Scientist: The target is the TonB C-terminal domain-containing protein from Rubricoccus marinus: MAPVDPRDQPLADWNAVADSVGYPELARRARIEATVPATVRLDARGRAARVEVSSASAIHVMLRDAAEDGLKSAVYEPAQRGTNPFAGDVDVVVIFRSRLCGTPVRF

The starting nanobody, numbered sequentially along its chain, is: QVQLQESGGGLVQAGGSLRLSCAASGNLFSGNAMGWYRQAPGKERELVAGITSDGSTVYADSVKGRFTISRDNAKNTVYLQMNSLKPEDTAVYYCAVNRSPTIINVRNPDYWGQGTQVTVSS

The predicted pose of the binder on its target:
Amino acid sequence: MAPVDPRDQPLADWNAVADSVGYPELARRARIEATVPATVRLDARGRAARVEVSSASAIHVMLRDAAEDGLKSAVYEPAQRGTNPFAGDVDVVVIFRSRLCGTPVRF
Amino acid sequence: QVQLQESGGGLVQAGGSLRLSCAASGNLFSGNAMGWYRQAPGKERELVAGITSDGSTVYADSVKGRFTISRDNAKNTVYLQMNSLKPEDTAVYYCAVNRSPTIINVRNPDYWGQGTQVTVSS
Repeated sequence: MAPVDPRDQPLADWNAVADSVGYPELARRARIEATVPATVRLDARGRAARVEVSSASAIHVMLRDAAEDGLKSAVYEPAQRGTNPFAGDVDVVVIFRSRLCGTPVRF
Repeated sequence: QVQLQESGGGLVQAGGSLRLSCAASGNLFSGNAMGWYRQAPGKERELVAGITSDGSTVYADSVKGRFTISRDNAKNTVYLQMNSLKPEDTAVYYCAVNRSPTIINVRNPDYWGQGTQVTVSS
């Protein structure tokens, strides 16, 4: 079975999207970490009409909000059928892991 | 030019184990999240496990506790250790690269390998 044709799916520069998300400095220093599933619902222009992030209780609100805000503000290319763009969804997992050396930061 | 090469698939009895490997070119591997995906006949391709450039992992609920993803950055290789295999794990398994250190695309990563068949008999 062949992989999905990338023209039928939304595209992005995922490094640029990661830069838009950002790891809140307070959360990073406190070693607040999460794996955040999200769906970006794009319109036919590639704009994030809605971002739905996981509401799992283990995900701290700072990271949930950072993922939502960053994914909504990022730049995408819409899904295309031939040369015709159409609305489509992108499912992603945004991963926040702190790599601070030494003693964890305390509040 | 082949930039992602999976190996280690095959036929195994239920309860058995397999280890998949994926060798990647350095320019695709370095700084990027890697993932294992699978597609069973008649089903959509799904993320099985992902690993960020710094080694953080994510797993599908259906494989948690049974599968382990790891990476060896010196060898530009990502692995999937699959234990306690079930017939439901039968699929083509694909290695893939997400051109992001921290974001894994669940369905449509940026580059795919060719896939390796895993068949789990009852």

Colleague: Every structure and effect discussed here is computed, and none is measured.

Scientist: Is the target bound less tightly after the binder substitutions D54→Q+I103→W?

Colleague: Yes, far less tightly by prediction, and no reliable complex emerges. D54, in CDR2, forms a salt bridge with target R99, while I103, in CDR3, nestles among target W14, V17, A18, V92 and V94. Glutamine removes the charge and tryptophan may overfill that hydrophobic pocket, but their effects can't be separated.

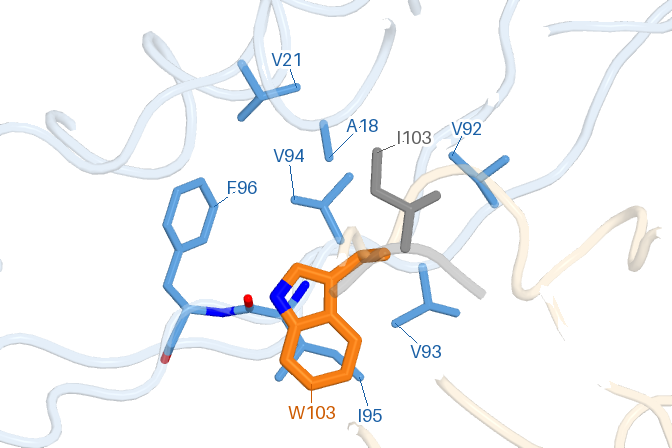
I103→W overlaid on the parent's pose near target A18, V92 and V94, with old side chains gray, new ones orange and target residues blue. These views use one predicted model apiece and draw its polar contacts as dashes; a bond that most other predictions lack is treated as absent in the text.

Scientist: Does the V58→Y+P101→Y+T102→N mutant bind more tightly than the parent sequence?

Colleague: Yes, it is predicted to. In CDR2, Y58 keeps valine's contact with target T35 and also reaches V93. In CDR3, proline only grazes target N15, whereas Y101 lies against N15 and A18 and hydrogen-bonds to N15 and D19. N102 retains the backbone pairing with target I95 and adds another hydrogen bond there. Binder R99 loses its backbone bond to N15, but together the gains seem to outweigh that. This becomes the parent sequence.

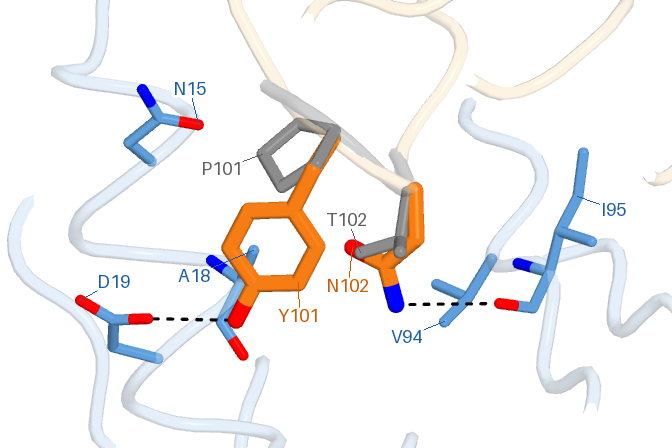
T102→N and P101→Y with target N15, A18, D19 and I95.

Scientist: Is complex formation favoured or disfavoured by Y58→F+I103→F?

Colleague: Strongly disfavoured, the predictions say. F58 touches the same target residues as tyrosine, and F103 keeps isoleucine's neighbours and adds target L71, so the contacts don't explain the drop. The ring may strain the pocket, or the hydroxyl at 58 may matter.

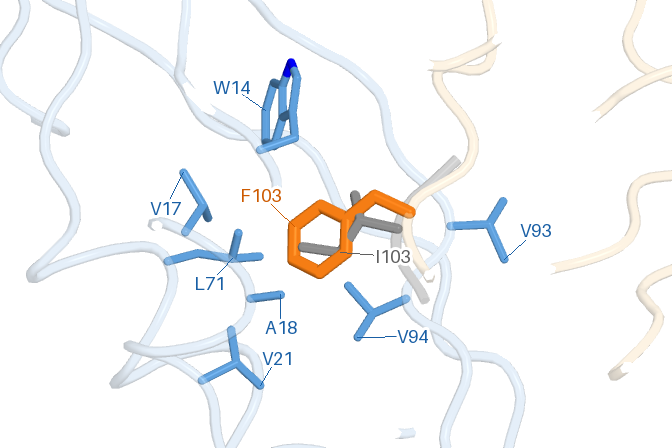
I103→F among target W14, V17, A18, L71 and V94.

Scientist: Does D54→E loosen the hold on the target?

Colleague: No, predicted binding is about equally tight. The longer glutamate still touches target R99 but loses the salt bridge, which suggests that this ion pair contributes little. The parent keeps D54.

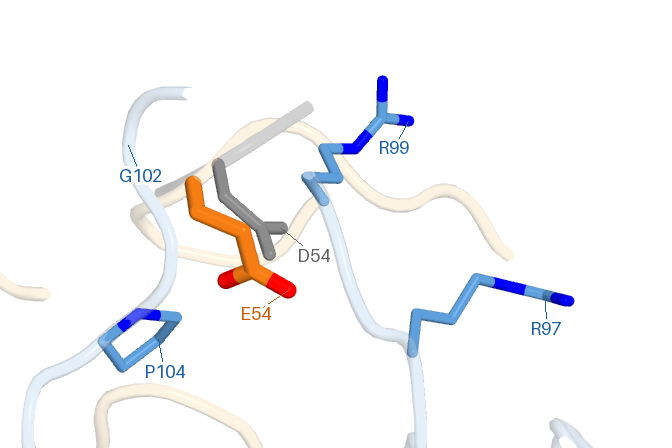
D54→E near target R97 and R99.

Scientist: Does N102→Y+I103→Y+I104→E bind more tightly than the parent?

Colleague: No, predicted binding is far weaker, with no dependable arrangement. In the parent, this stretch runs along a target strand, with backbone bonds from N102 to I95 and from I104 to V93. Two large rings and a charge plausibly suit this hydrophobic surface poorly.

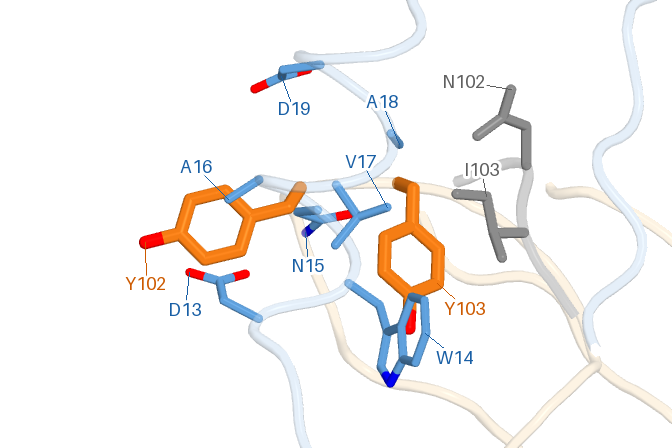
I103→Y and N102→Y overlaid on the parent's pose near target W14, V17 and A18.

Scientist: Does Y101→G favour or disfavour the complex?

Colleague: It disfavours it in the predictions. Glycine merely brushes target N15, giving up tyrosine's contact with A18 and its hydrogen bonds to N15 and D19. Binder S56 gains a hydrogen bond to target R97, apparently too little to compensate. This single substitution shows that the tyrosine contributes in its own right.

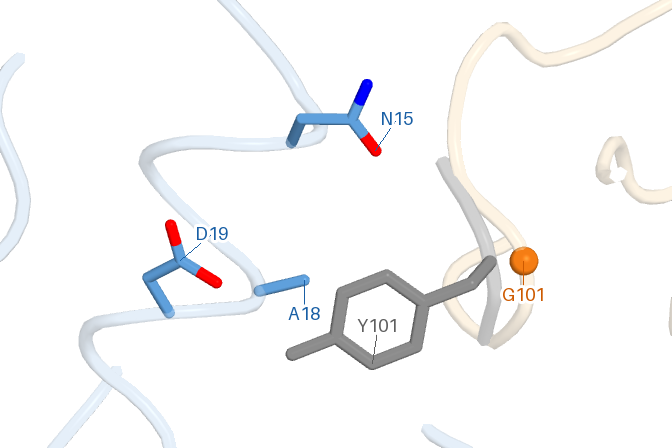
Y101→G beside target N15, A18 and D19.

Scientist: Is the target held less tightly after N105→P+V106→P?

Colleague: Yes, much less tightly by prediction, and the binder finds no convincing placement. N105 makes only glancing contacts, but V106 pairs its backbone with target D91 and rests against D91 and V92. Proline has no amide hydrogen and restricts the backbone, so two in a row probably disrupt the strand pairing.

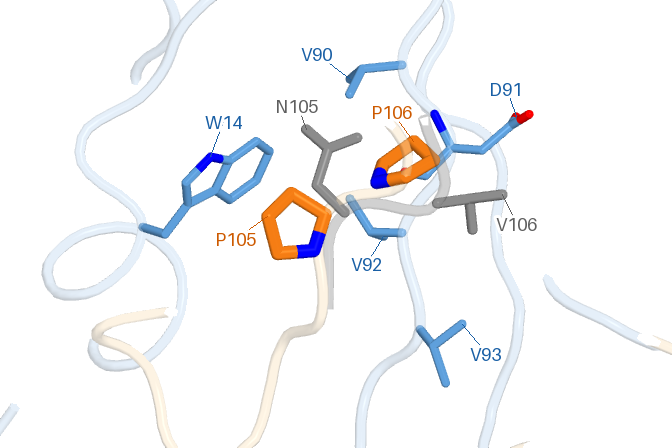
V106→P and N105→P near target W14, D91 and V92.

Scientist: Is Y101→V+N108→R a tighter binder than the parent?

Colleague: No, it is predicted to be weaker. V101 keeps the backbone bond to target N15 but loses the ring's packing and the bond to D19. R108, further along CDR3, still touches target Q9 but lacks asparagine's hydrogen bond to it. Either loss could be responsible.

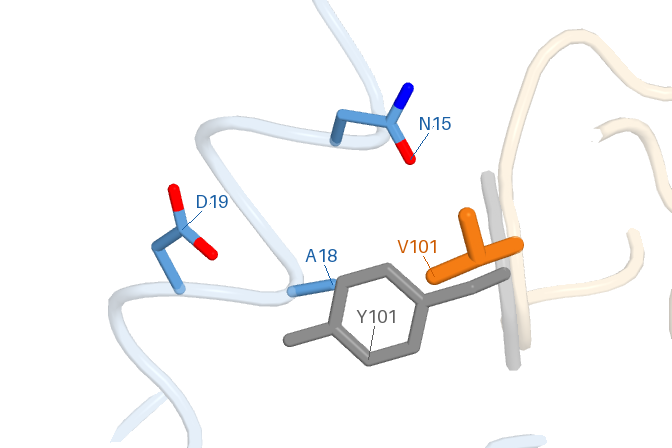
Y101→V beside target N15, A18 and D19.

Scientist: Is complex formation helped or hindered by T52→I+N102→G+N108→P?

Colleague: Greatly hindered, by prediction, leaving no trustworthy structure. In the parent, T52 of CDR2 and N102 both meet target I95, and N108 bonds to target Q9. Glycine may loosen the paired strand and proline may distort the loop, but no one substitution can be blamed.

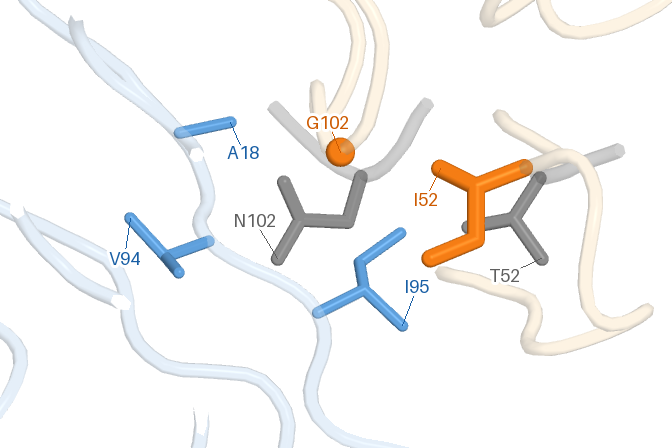
N102→G and T52→I overlaid on the parent's pose near target V94 and I95.

Scientist: Is the target bound less tightly after S100→D?

Colleague: Yes, predicted binding falls sharply, and no credible complex forms. The small, neutral serine in CDR3 sits against target W14. A carboxylate there would probably have to shed water beside the indole ring without a positive partner.

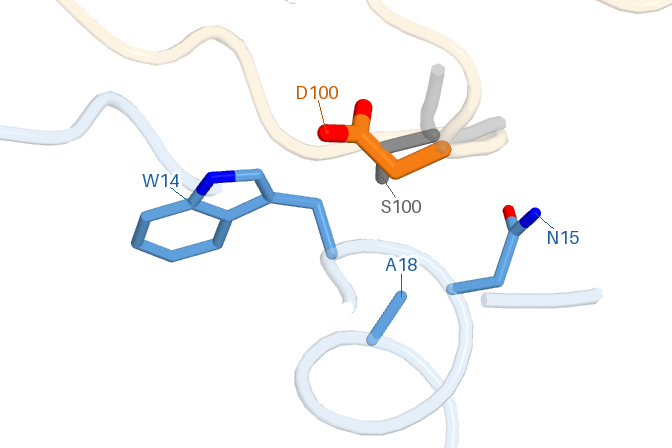
S100→D near target W14, N15 and A18.

Scientist: Does the binder's R99→S mutant bind more tightly than the parent?

Colleague: No, predicted binding is essentially unchanged. Arginine and serine alike only skim target W14 and N15, so this CDR3 side chain seems to matter little. The parent keeps its arginine.

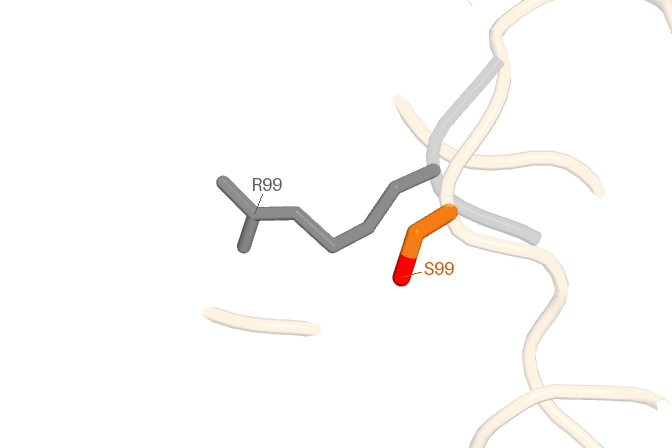
Binder R99→S, with no target residue close enough to be drawn.

Scientist: Is the complex favoured or disfavoured by N102→G+I103→A?

Colleague: Heavily disfavoured in the predictions, with no reliable docking. Glycine removes the side chain beside target I95, and alanine would leave the pocket between the target's helix and strand largely empty. Shrinking 103 may be as harmful as enlarging it, though it never changes alone in these mutants.

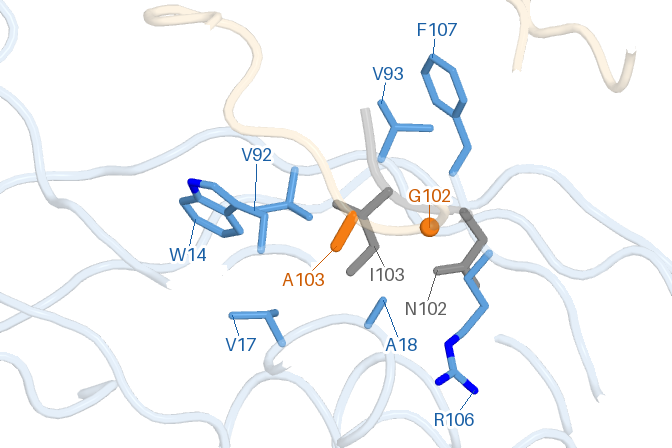
I103→A and N102→G near target W14, V17, A18 and V92.

Scientist: Does N105→T weaken the hold on the target?

Colleague: No, the target is predicted to be bound more tightly. Asparagine only grazes target W14, V90, D91 and V92, whereas threonine settles against W14. Its methyl group suits an aromatic neighbour, and its branched shape may favour the extended backbone. Binder N108 also shifts its hydrogen bond from target Q9 to the backbone of P10. T105 joins the parent sequence.

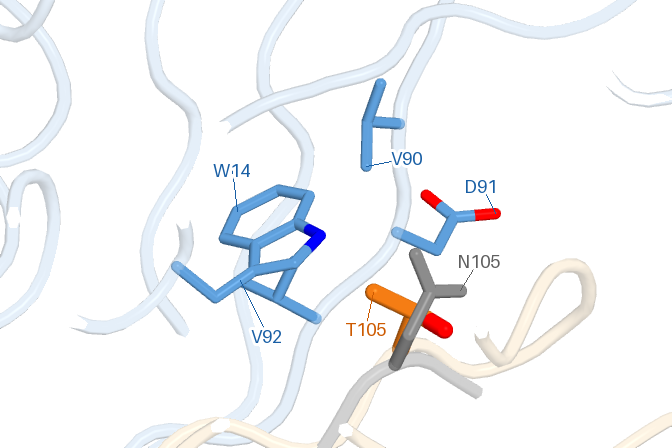
N105→T with target W14, V90, D91 and V92.

Scientist: Does Y101→P bind more tightly than this parent?

Colleague: No, computed binding is weaker. Here the tyrosine touches target N15, A18, C101 and G102, while the restored proline hardly reaches N15 and loses the hydrogen bond to it. Binder R99 regains its backbone bond to N15, but that apparently can't replace the ring.

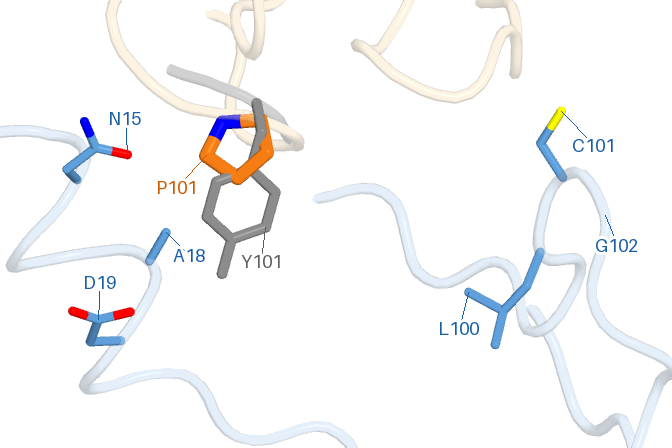
Y101→P near target N15, A18, C101 and G102.

Scientist: Is complex formation favoured or disfavoured by T52→I+S56→G?

Colleague: Favoured, according to the predictions. I52 gives target I95 a fully hydrophobic partner, though threonine's contact with L100 goes. G56 gives up most of serine's contact with target R97, but its flexibility may let CDR2 settle differently, since binder T57 gains a backbone hydrogen bond to target T35. Binder D54 and N98 also gain contact with target R99 and W14 respectively, while framework R45 leaves target P3. Both substitutions are carried forward.

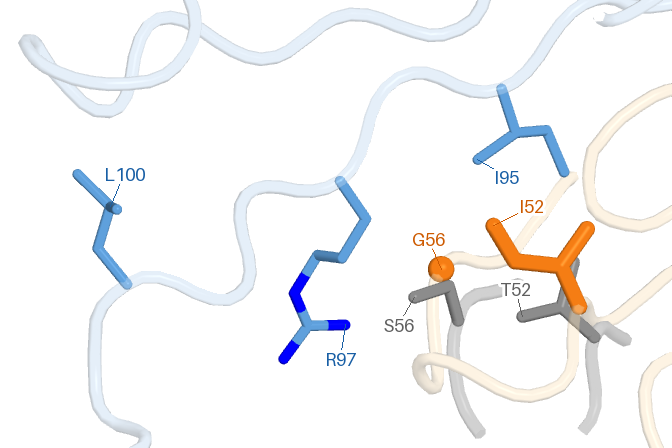
T52→I and S56→G with target I95, R97 and L100.

Scientist: Is the target bound less tightly after I52→P+Y58→D+D110→T?

Colleague: Yes, far less tightly by prediction, with no dependable structure. In the parent, I52 covers target I95 and Y58 covers T35 and V93, while D110 in CDR3 scarcely meets W14. Proline may distort CDR2, and aspartate puts a charge where the ring was, though neither is isolated.

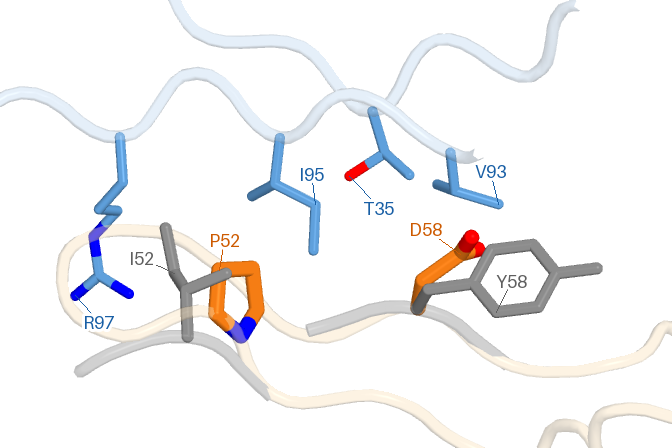
I52→P and Y58→D overlaid on the parent's pose near target T35, V93 and I95.

Scientist: Does N102→G+T105→L+N108→G bind more tightly than the parent?

Colleague: No, predicted binding is much weaker, and the placement is unresolved. The glycines remove side chains that meet target I95 and Q9 and may make CDR3 too flexible. Leucine could also be too bulky where threonine fits against target W14.

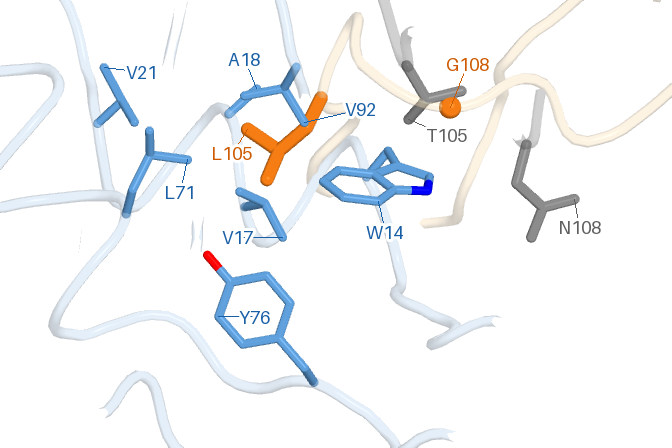
T105→L and N108→G overlaid on the parent's pose near target W14, V17 and V92.

Scientist: Does the binder's Y58→D+R99→F+N102→G mutant favour or disfavour the complex?

Colleague: It strongly disfavours it by prediction, giving no convincing arrangement. Binder R99 has little contact to lose, so the likelier causes are the missing ring over target T35 and V93 and the glycine opposite I95. Every mutant with G102 fares badly, but always alongside other substitutions.

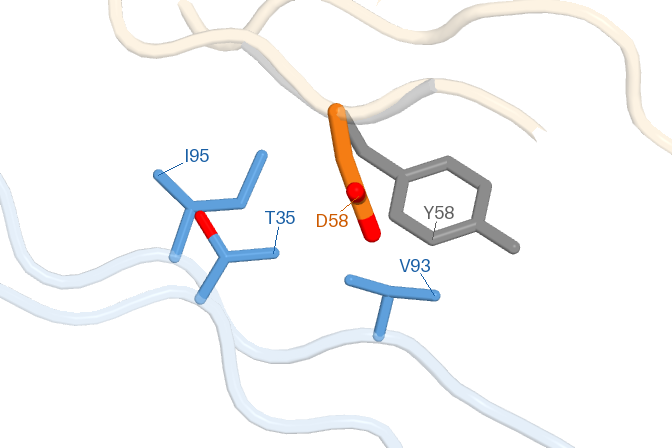
Y58→D overlaid on the parent's pose near target T35, V93 and I95.

Scientist: Is the target held less tightly after G56→S?

Colleague: Yes, less tightly in the predictions. Serine restores contact with target R97, but binder T57 loses its bond to target T35, and binder Y101 loses one to the backbone of target A18. Glycine therefore contributes on its own, probably through the loop shape it allows, and it stays.

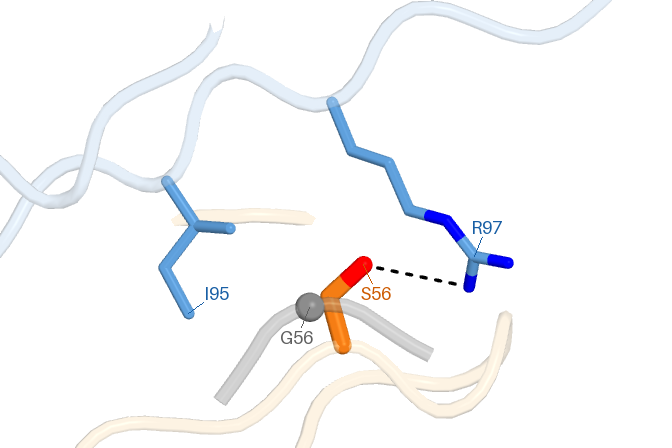
G56→S near target I95 and R97.

Scientist: Which design is best overall?

Colleague: The one carrying T52→I+S56→G+V58→Y+P101→Y+T102→N+N105→T, which has a confidently modelled interface and is predicted to bind far better than the start: QVQLQESGGGLVQAGGSLRLSCAASGNLFSGNAMGWYRQAPGKERELVAGIISDGGTYYADSVKGRFTISRDNAKNTVYLQMNSLKPEDTAVYYCAVNRSYNIITVRNPDYWGQGTQVTVSS

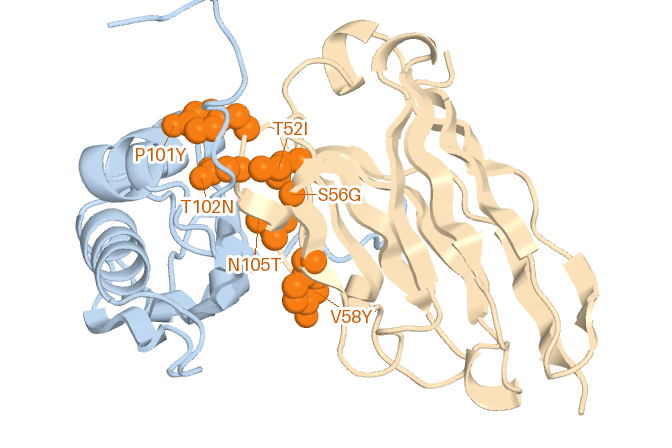
The whole final complex, with the target pale blue, the binder pale orange and side chains that differ from the start as orange spheres.

Scientist: What does this target want from a binder?

Colleague: The predictions favour a CDR3 that runs along the target's strand, with the backbones of N102, I104 and V106 bonded to target I95, V93 and D91, and R107 forming a salt bridge with D91. At 103 they favour a medium aliphatic side chain, isoleucine, in the pocket of target W14, V17, A18, V92 and V94. Tyrosine at 101 reaches the helix at target N15, A18 and D19, and does better than glycine or proline. Small, uncharged S100 and T105 suit target W14, and N108 supplies a polar partner for target Q9.

In CDR2, the favoured combination is hydrophobic I52 against target I95, glycine at 56, and tyrosine at 58 over target T35 and V93. There is some freedom in the binder at 54, which accepts glutamate, and at 99, which accepts serine.

The predictions argue against aspartate at 100 and, less certainly because these come only in combinations, against aromatic residues or alanine at 103, aspartate at 58, and glycine or proline in the paired stretch of CDR3.